The target was a bacterial hydroxyproline-2-epimerase.

Target sequence: MAKHIFDCIDAHTCGNPVRLVRSGAPELIGENMMDKREHFIKDYYWILKSLMFEPRGHDLMSGGFLYQPKSDEFDVGILFIETSGCLPMCGHGTIGLVTIMIEEKLVIPKNKGMVILETPAGRVDAYFSVKNGKVSM

Starting nanobody, numbered sequentially along its chain: EVQLQESGGGLVQAGGSLRLSCAASGSIDRIASSGWYRQAPGKQREVVAVITTVDIIKYVDSVKGRFTISRDNAKNTVYLQMNSLKPEDTAVYYCNVLLRDPYSTREWGKGTLVTVSS

The two are predicted to dock like this:
Amino acid sequence: MAKHIFDCIDAHTCGNPVRLVRSGAPELIGENMMDKREHFIKDYYWILKSLMFEPRGHDLMSGGFLYQPKSDEFDVGILFIETSGCLPMCGHGTIGLVTIMIEEKLVIPKNKGMVILETPAGRVDAYFSVKNGKVSM
Amino acid sequence: EVQLQESGGGLVQAGGSLRLSCAASGSIDRIASSGWYRQAPGKQREVVAVITTVDIIKYVDSVKGRFTISRDNAKNTVYLQMNSLKPEDTAVYYCNVLLRDPYSTREWGKGTLVTVSS
Repeated sequence: MAKHIFDCIDAHTCGNPVRLVRSGAPELIGENMMDKREHFIKDYYWILKSLMFEPRGHDLMSGGFLYQPKSDEFDVGILFIETSGCLPMCGHGTIGLVTIMIEEKLVIPKNKGMVILETPAGRVDAYFSVKNGKVSM
Repeated sequence: EVQLQESGGGLVQAGGSLRLSCAASGSIDRIASSGWYRQAPGKQREVVAVITTVDIIKYVDSVKGRFTISRDNAKNTVYLQMNSLKPEDTAVYYCNVLLRDPYSTREWGKGTLVTVSS
């Protein structure tokens, strides 16, 4: 059996550590991010433990995965993970994940200065600005 | 620099299929996203499909359900599978990449002609 490899981008946003999983995210069944979250919790919770708990992570870290959203109304689907669980929404996680996705061009928003997220808790419109290649929210 | 080589264009009857390929070479580690654009005679160039390095995909509405963009990392190639082709799909199709740099530089292929006859 092949090893599991996760390619991550780790950053700090206003002193909050964040981990975006760039590759290795599990393939999830679900018509929307709420259903995908249920599948992750049921079959893939070991990934959260592997990435967010010591020695690879810690209690202060927010993490997440990017998924194709349910419709083109959204720019991207997000799944949040941290030691407390696979949360339906995370404010600090949103700030960090949006910063990384925009700076690394992992997502190209339809609207200038705004990215529309599908979260398990619903739609989130995240506003940002870019100055000298750096994102602020 | 990134060089792009398109292939797969041609003449096809309505209802038919074509597969476009775009092989990338050079500084490919700089690529943030890849895509296909098209320009019909007398019209402005429009986006058809975009795929990022984390496989987030977007399509223009007129091709949803008919076109599929994909990539093969081992070959540094991006594909556009075009099914159920219509005369209004007739255009020159361009491969494009967005680079990771402060200027958001784009590199373009020379284009490949797709003609769909009725």

Nothing was measured in a laboratory: every structure and every effect described here was a computed prediction.

The first mutant, Val54→Leu in the nanobody's CDR2, was predicted to destabilize the complex greatly. Valine had rested against target Arg22 and Leu106, whereas leucine yielded no reliable bound structure. Leucine is just one carbon larger but branches farther from the backbone, so the space was probably too tight for it. The starting design remained the reference, the design to be mutated and compared against.

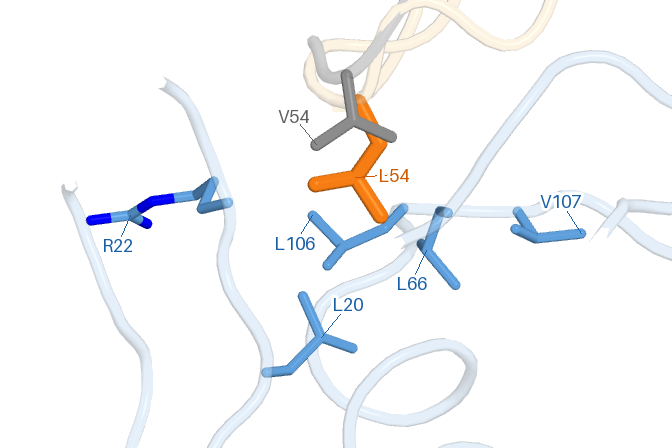
Val54→Leu overlaid on the reference pose near target Arg22, Leu66 and Leu106, with the old side chain gray, the new one orange and target residues blue. These views use one predicted model apiece and draw its polar contacts as dashes; a bond that most other predictions lack is treated as absent in the text.

Ile57→Trp, also in CDR2, was predicted to stabilize the complex substantially. Isoleucine had offered only a backbone hydrogen bond to target Gln68. Tryptophan kept that bond and packed against the glutamine as well, as a broad, flat ring is well suited to do. Binder Val50 also gained contact with target Ile108, and binder Thr52 with Val107 and Ile108, suggesting that the whole loop sat more snugly. This mutant became the reference.

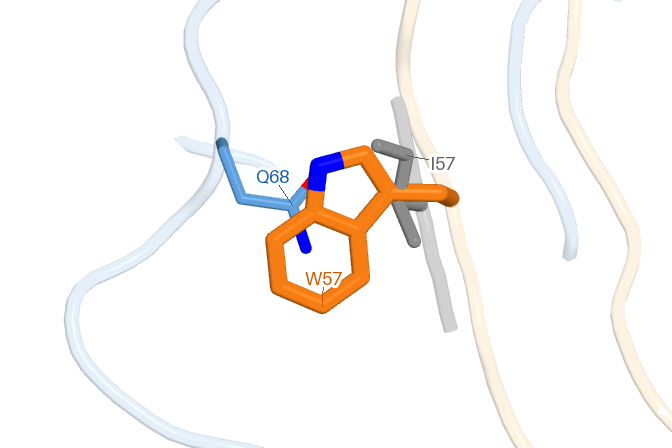
Ile57→Trp beside target Gln68.

A large predicted destabilization followed from Asp55→Arg in CDR2. Both side chains merely grazed target Gln68, so direct contacts did not explain it. Elsewhere, binder Leu98 picked up target Ile108, but the recently gained contacts of Val50 and Thr52 disappeared. Reversing the charge may have shifted the loop, and Asp55 was retained.

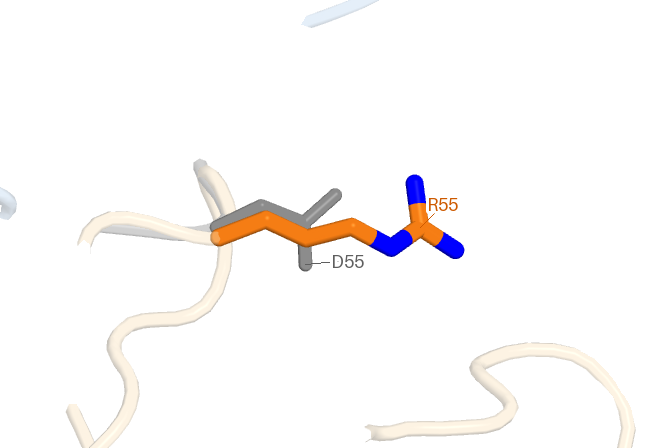
Asp55→Arg, with no target residue near enough to be drawn.

In CDR3, Ser104→Phe was predicted to destabilize the complex severely. The serine had formed a hydrogen bond with target Lys105, and the mutant could not be placed on the target with confidence. Phenylalanine cannot replace that bond, and its bulk may also have crowded the lysine. The reference was unchanged.

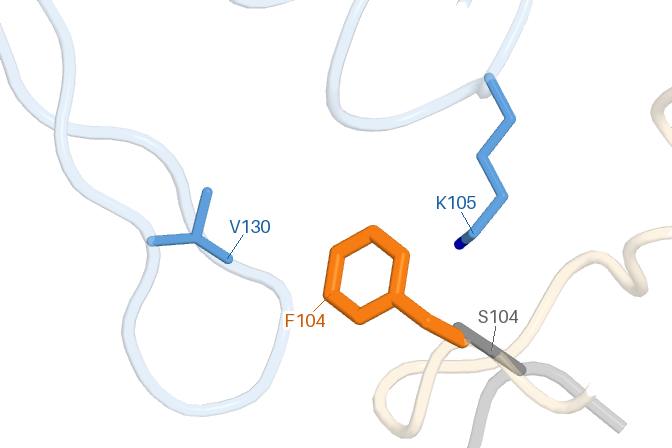
Ser104→Phe with target Lys105 and Val130.

The CDR2 mutation Thr53→Val was predicted to stabilize the complex. Threonine had lightly brushed target Leu106; valine brushed both Leu106 and Arg22, while binder Arg100 lost its hydrogen bond to the backbone of target Glu104. These contacts hardly accounted for the gain. Exchanging a hydroxyl for a methyl preserves shape, and may simply have suited the edge of a hydrophobic patch. Val53 joined Trp57 in the reference.

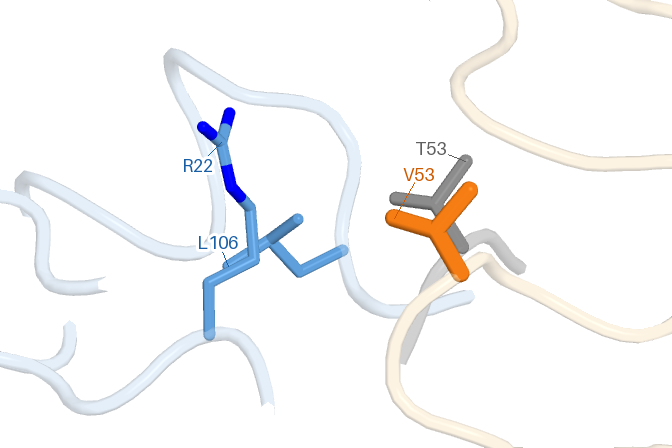
Thr53→Val near target Arg22 and Leu106.

Trp57→Tyr left the predicted stability essentially unchanged. Like tryptophan, tyrosine packed against target Gln68 and kept the backbone hydrogen bond to it. A single aromatic ring apparently covered the glutamine well enough. With nothing gained, the reference kept tryptophan.

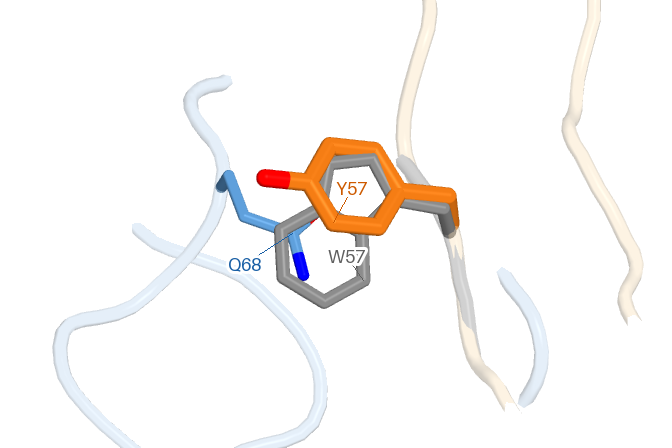
Trp57→Tyr beside target Gln68.

The reversion Trp57→Ile was predicted to destabilize the complex markedly. The backbone bond to target Gln68 survived, but the packing against it was lost, along with the contacts of binder Val50 with target Ile108 and of binder Thr52 with Val107 and Ile108. Set beside the tyrosine result, this suggested that the position needed an aromatic face and that hydrophobicity alone was insufficient. Trp57 stayed.

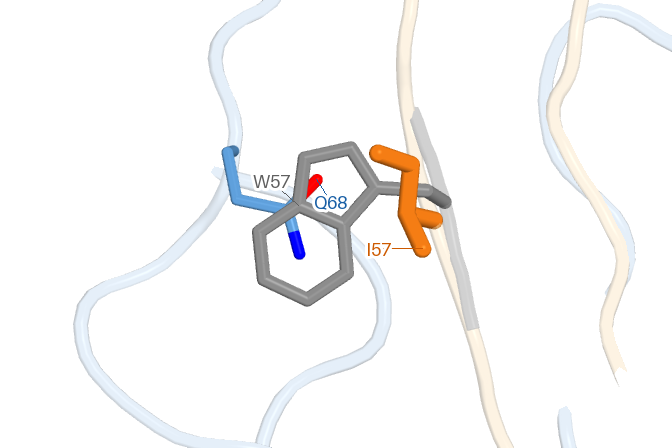
Trp57→Ile next to target Gln68.

Ile56→Leu, one position earlier in CDR2, was predicted to destabilize the complex. Isoleucine had nestled against target Tyr67 and Val76, and leucine touched both of these and Val107 too. The extra contact therefore brought no benefit. Because the two residues are isomers, shape was the likely cause: isoleucine, branched next to the backbone, may have fitted better or held the local conformation more firmly. It was kept.

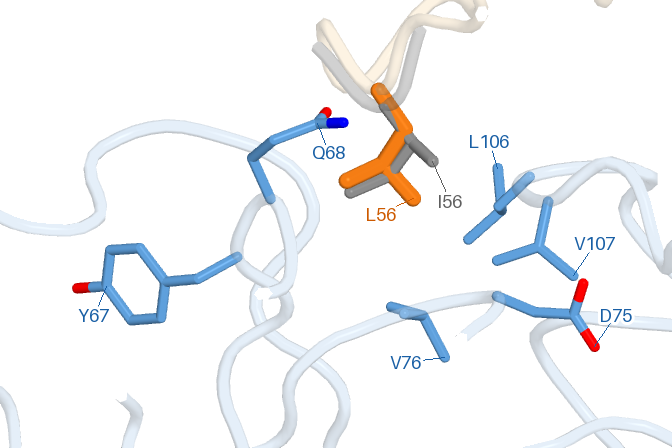
Ile56→Leu among target residues including Tyr67, Val76 and Val107.

For Lys58→Ile in CDR2, the prediction was a strong destabilization. Lysine had formed a salt bridge with target Asp75, donated a hydrogen bond to the backbone of Ile108 and lain against that residue, although it also approached the like-charged Lys110. No dependable pose emerged with isoleucine, which is shorter and can supply neither polar interaction. Their loss presumably outweighed any relief from repulsion, and the lysine remained.

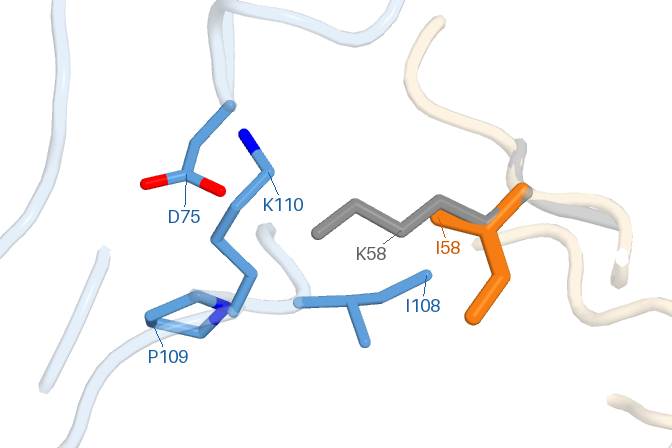
Lys58→Ile overlaid on the reference pose, with target Asp75, Ile108, Pro109 and Lys110.

Ala32→His, in CDR1, was predicted to destabilize the complex considerably. The alanine's methyl group had sat against target Lys105, whereas the histidine mutant had no well-supported binding mode. There was probably too little room for an imidazole ring so close to the target. The mutation was not carried forward.

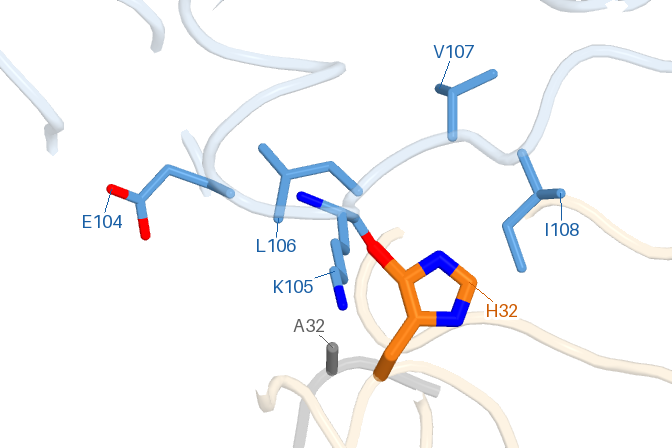
Ala32→His beside the target segment from Glu104 to Ile108.

In CDR3, Ser104→Asp was predicted to stabilize the complex. The serine's hydrogen bond to target Lys105 became a salt bridge, and binder Leu99 added a backbone hydrogen bond to the same lysine. Aspartate stays small while presenting a negative charge to the lysine's positive one, which plausibly drew the loop into place. The reference now carried Val53, Trp57 and Asp104.

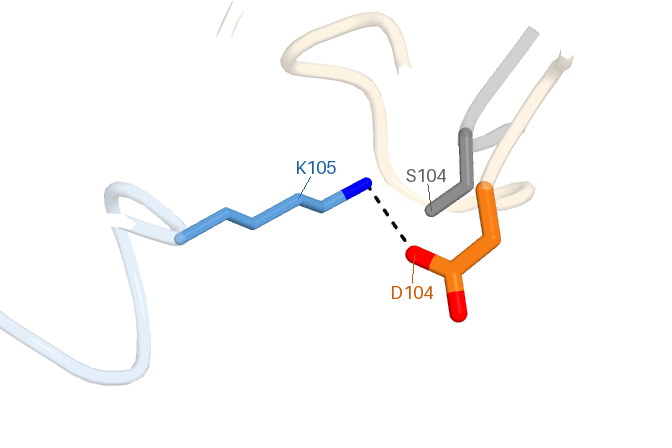
Ser104→Asp with target Lys105.

The CDR2 mutant Thr52→Trp was predicted to destabilize the complex sharply. Both residues packed against target Leu106, Val107 and Ile108, but only threonine formed a hydrogen bond to the Leu106 backbone. With tryptophan, binder Val53 gained contact with target Arg22, and Val54 and Ile56 with target Leu66. However, binder Val50 left target Ile108, and Lys58 lost both its salt bridge to Asp75 and its bond to the Ile108 backbone. The large ring seemed to have tilted the loop, trading polar anchors for less useful packing. Thr52 was retained.

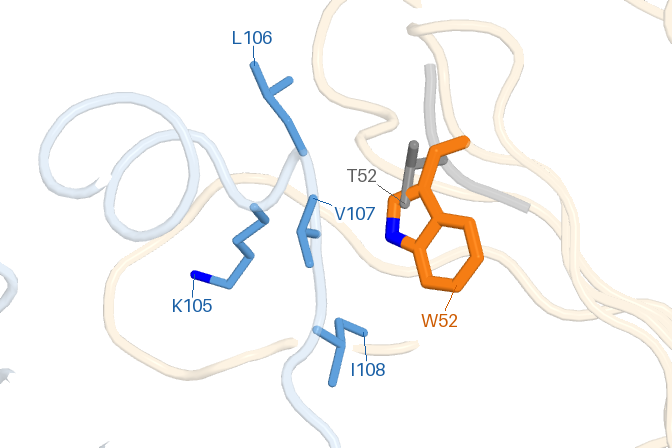
Thr52→Trp against target Lys105, Leu106, Val107 and Ile108.

Replacing the CDR3 aspartate, in Asp104→Thr, was predicted to destabilize the complex. The salt bridge to target Lys105 gave way to a glancing contact. Despite its hydroxyl, threonine did not recover the hydrogen bond that serine had made, perhaps because its extra methyl restricted its orientation. Aspartate, the only charged residue tried here, stayed in the reference.

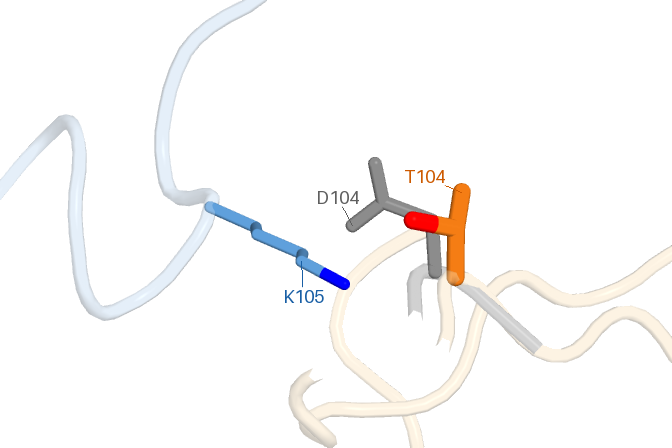
Asp104→Thr near target Lys105.

With Ile56→Arg in CDR2, the complex was predicted to be far less stable. Isoleucine's packing against target Tyr67 and Val76 gave way to a model with no trustworthy pose. A long, charged side chain was probably a poor match for a hydrophobic site where even leucine had fallen short. The reference again stood.

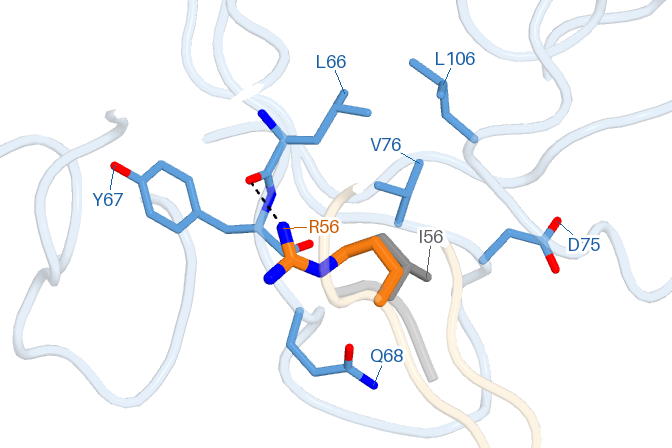
Ile56→Arg among target residues including Leu66, Tyr67, Asp75 and Val76.

Trp57→Ile, now made with Asp104 present, was once more predicted to destabilize the complex greatly. As before, the backbone bond to target Gln68 persisted, while the packing on Gln68 vanished together with the contacts of binder Val50 and Thr52 on target Val107 and Ile108. The CDR3 salt bridge evidently could not stand in for the aromatic ring, and tryptophan was kept.

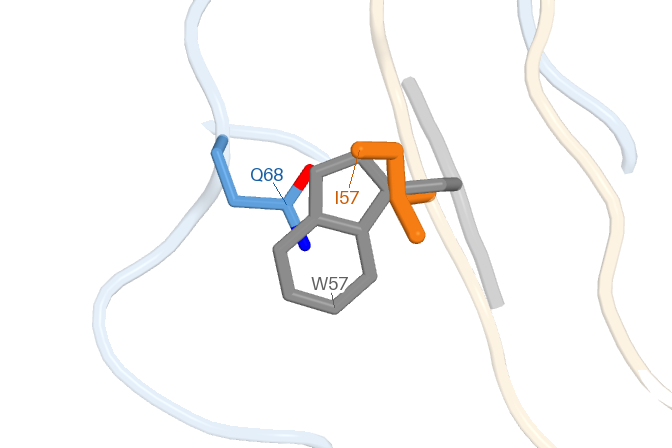
Trp57→Ile in the Asp104 background, beside target Gln68.

The best design overall combined Thr53→Val, Ile57→Trp and Ser104→Asp. Its interface was modelled with confidence, and its complex was predicted to be much more stable than the starting one.

Final sequence: EVQLQESGGGLVQAGGSLRLSCAASGSIDRIASSGWYRQAPGKQREVVAVITVVDIWKYVDSVKGRFTISRDNAKNTVYLQMNSLKPEDTAVYYCNVLLRDPYDTREWGKGTLVTVSS

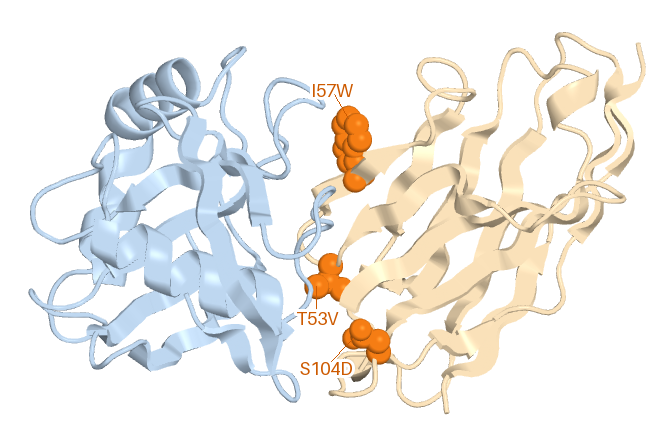
The final complex, with the target pale blue, the nanobody pale orange and the side chains that differ from the start shown as orange spheres.

Taken together, the predictions favored a binder whose CDR2 lay closely along target Leu106 to Ile108 and reached Tyr67, Gln68 and Val76. This called for a small hydrogen-bonding threonine at binder position 52, compact valines at 53 and 54, isoleucine at 56, and tryptophan or tyrosine at 57. Lysine at 58 tied the loop to target Asp75 and the Ile108 backbone. Target Lys105 formed a second focus, best met by a small alanine at binder position 32 and a negatively charged aspartate at 104, supported by CDR3 backbone hydrogen bonds. Salt bridges from binder Lys64 to target Asp72 and from binder Arg100 to target Glu104 also appeared in the final model, but were not probed.

The predictions disfavored added bulk at binder positions 32, 52 and 54, arginine at 55 or 56, loss of the ring at 57, and hydrophobic replacements for the polar residues at 58 and 104. Extra contacts did not help when they came with a different side-chain shape at 56 or cost the loop its polar anchors.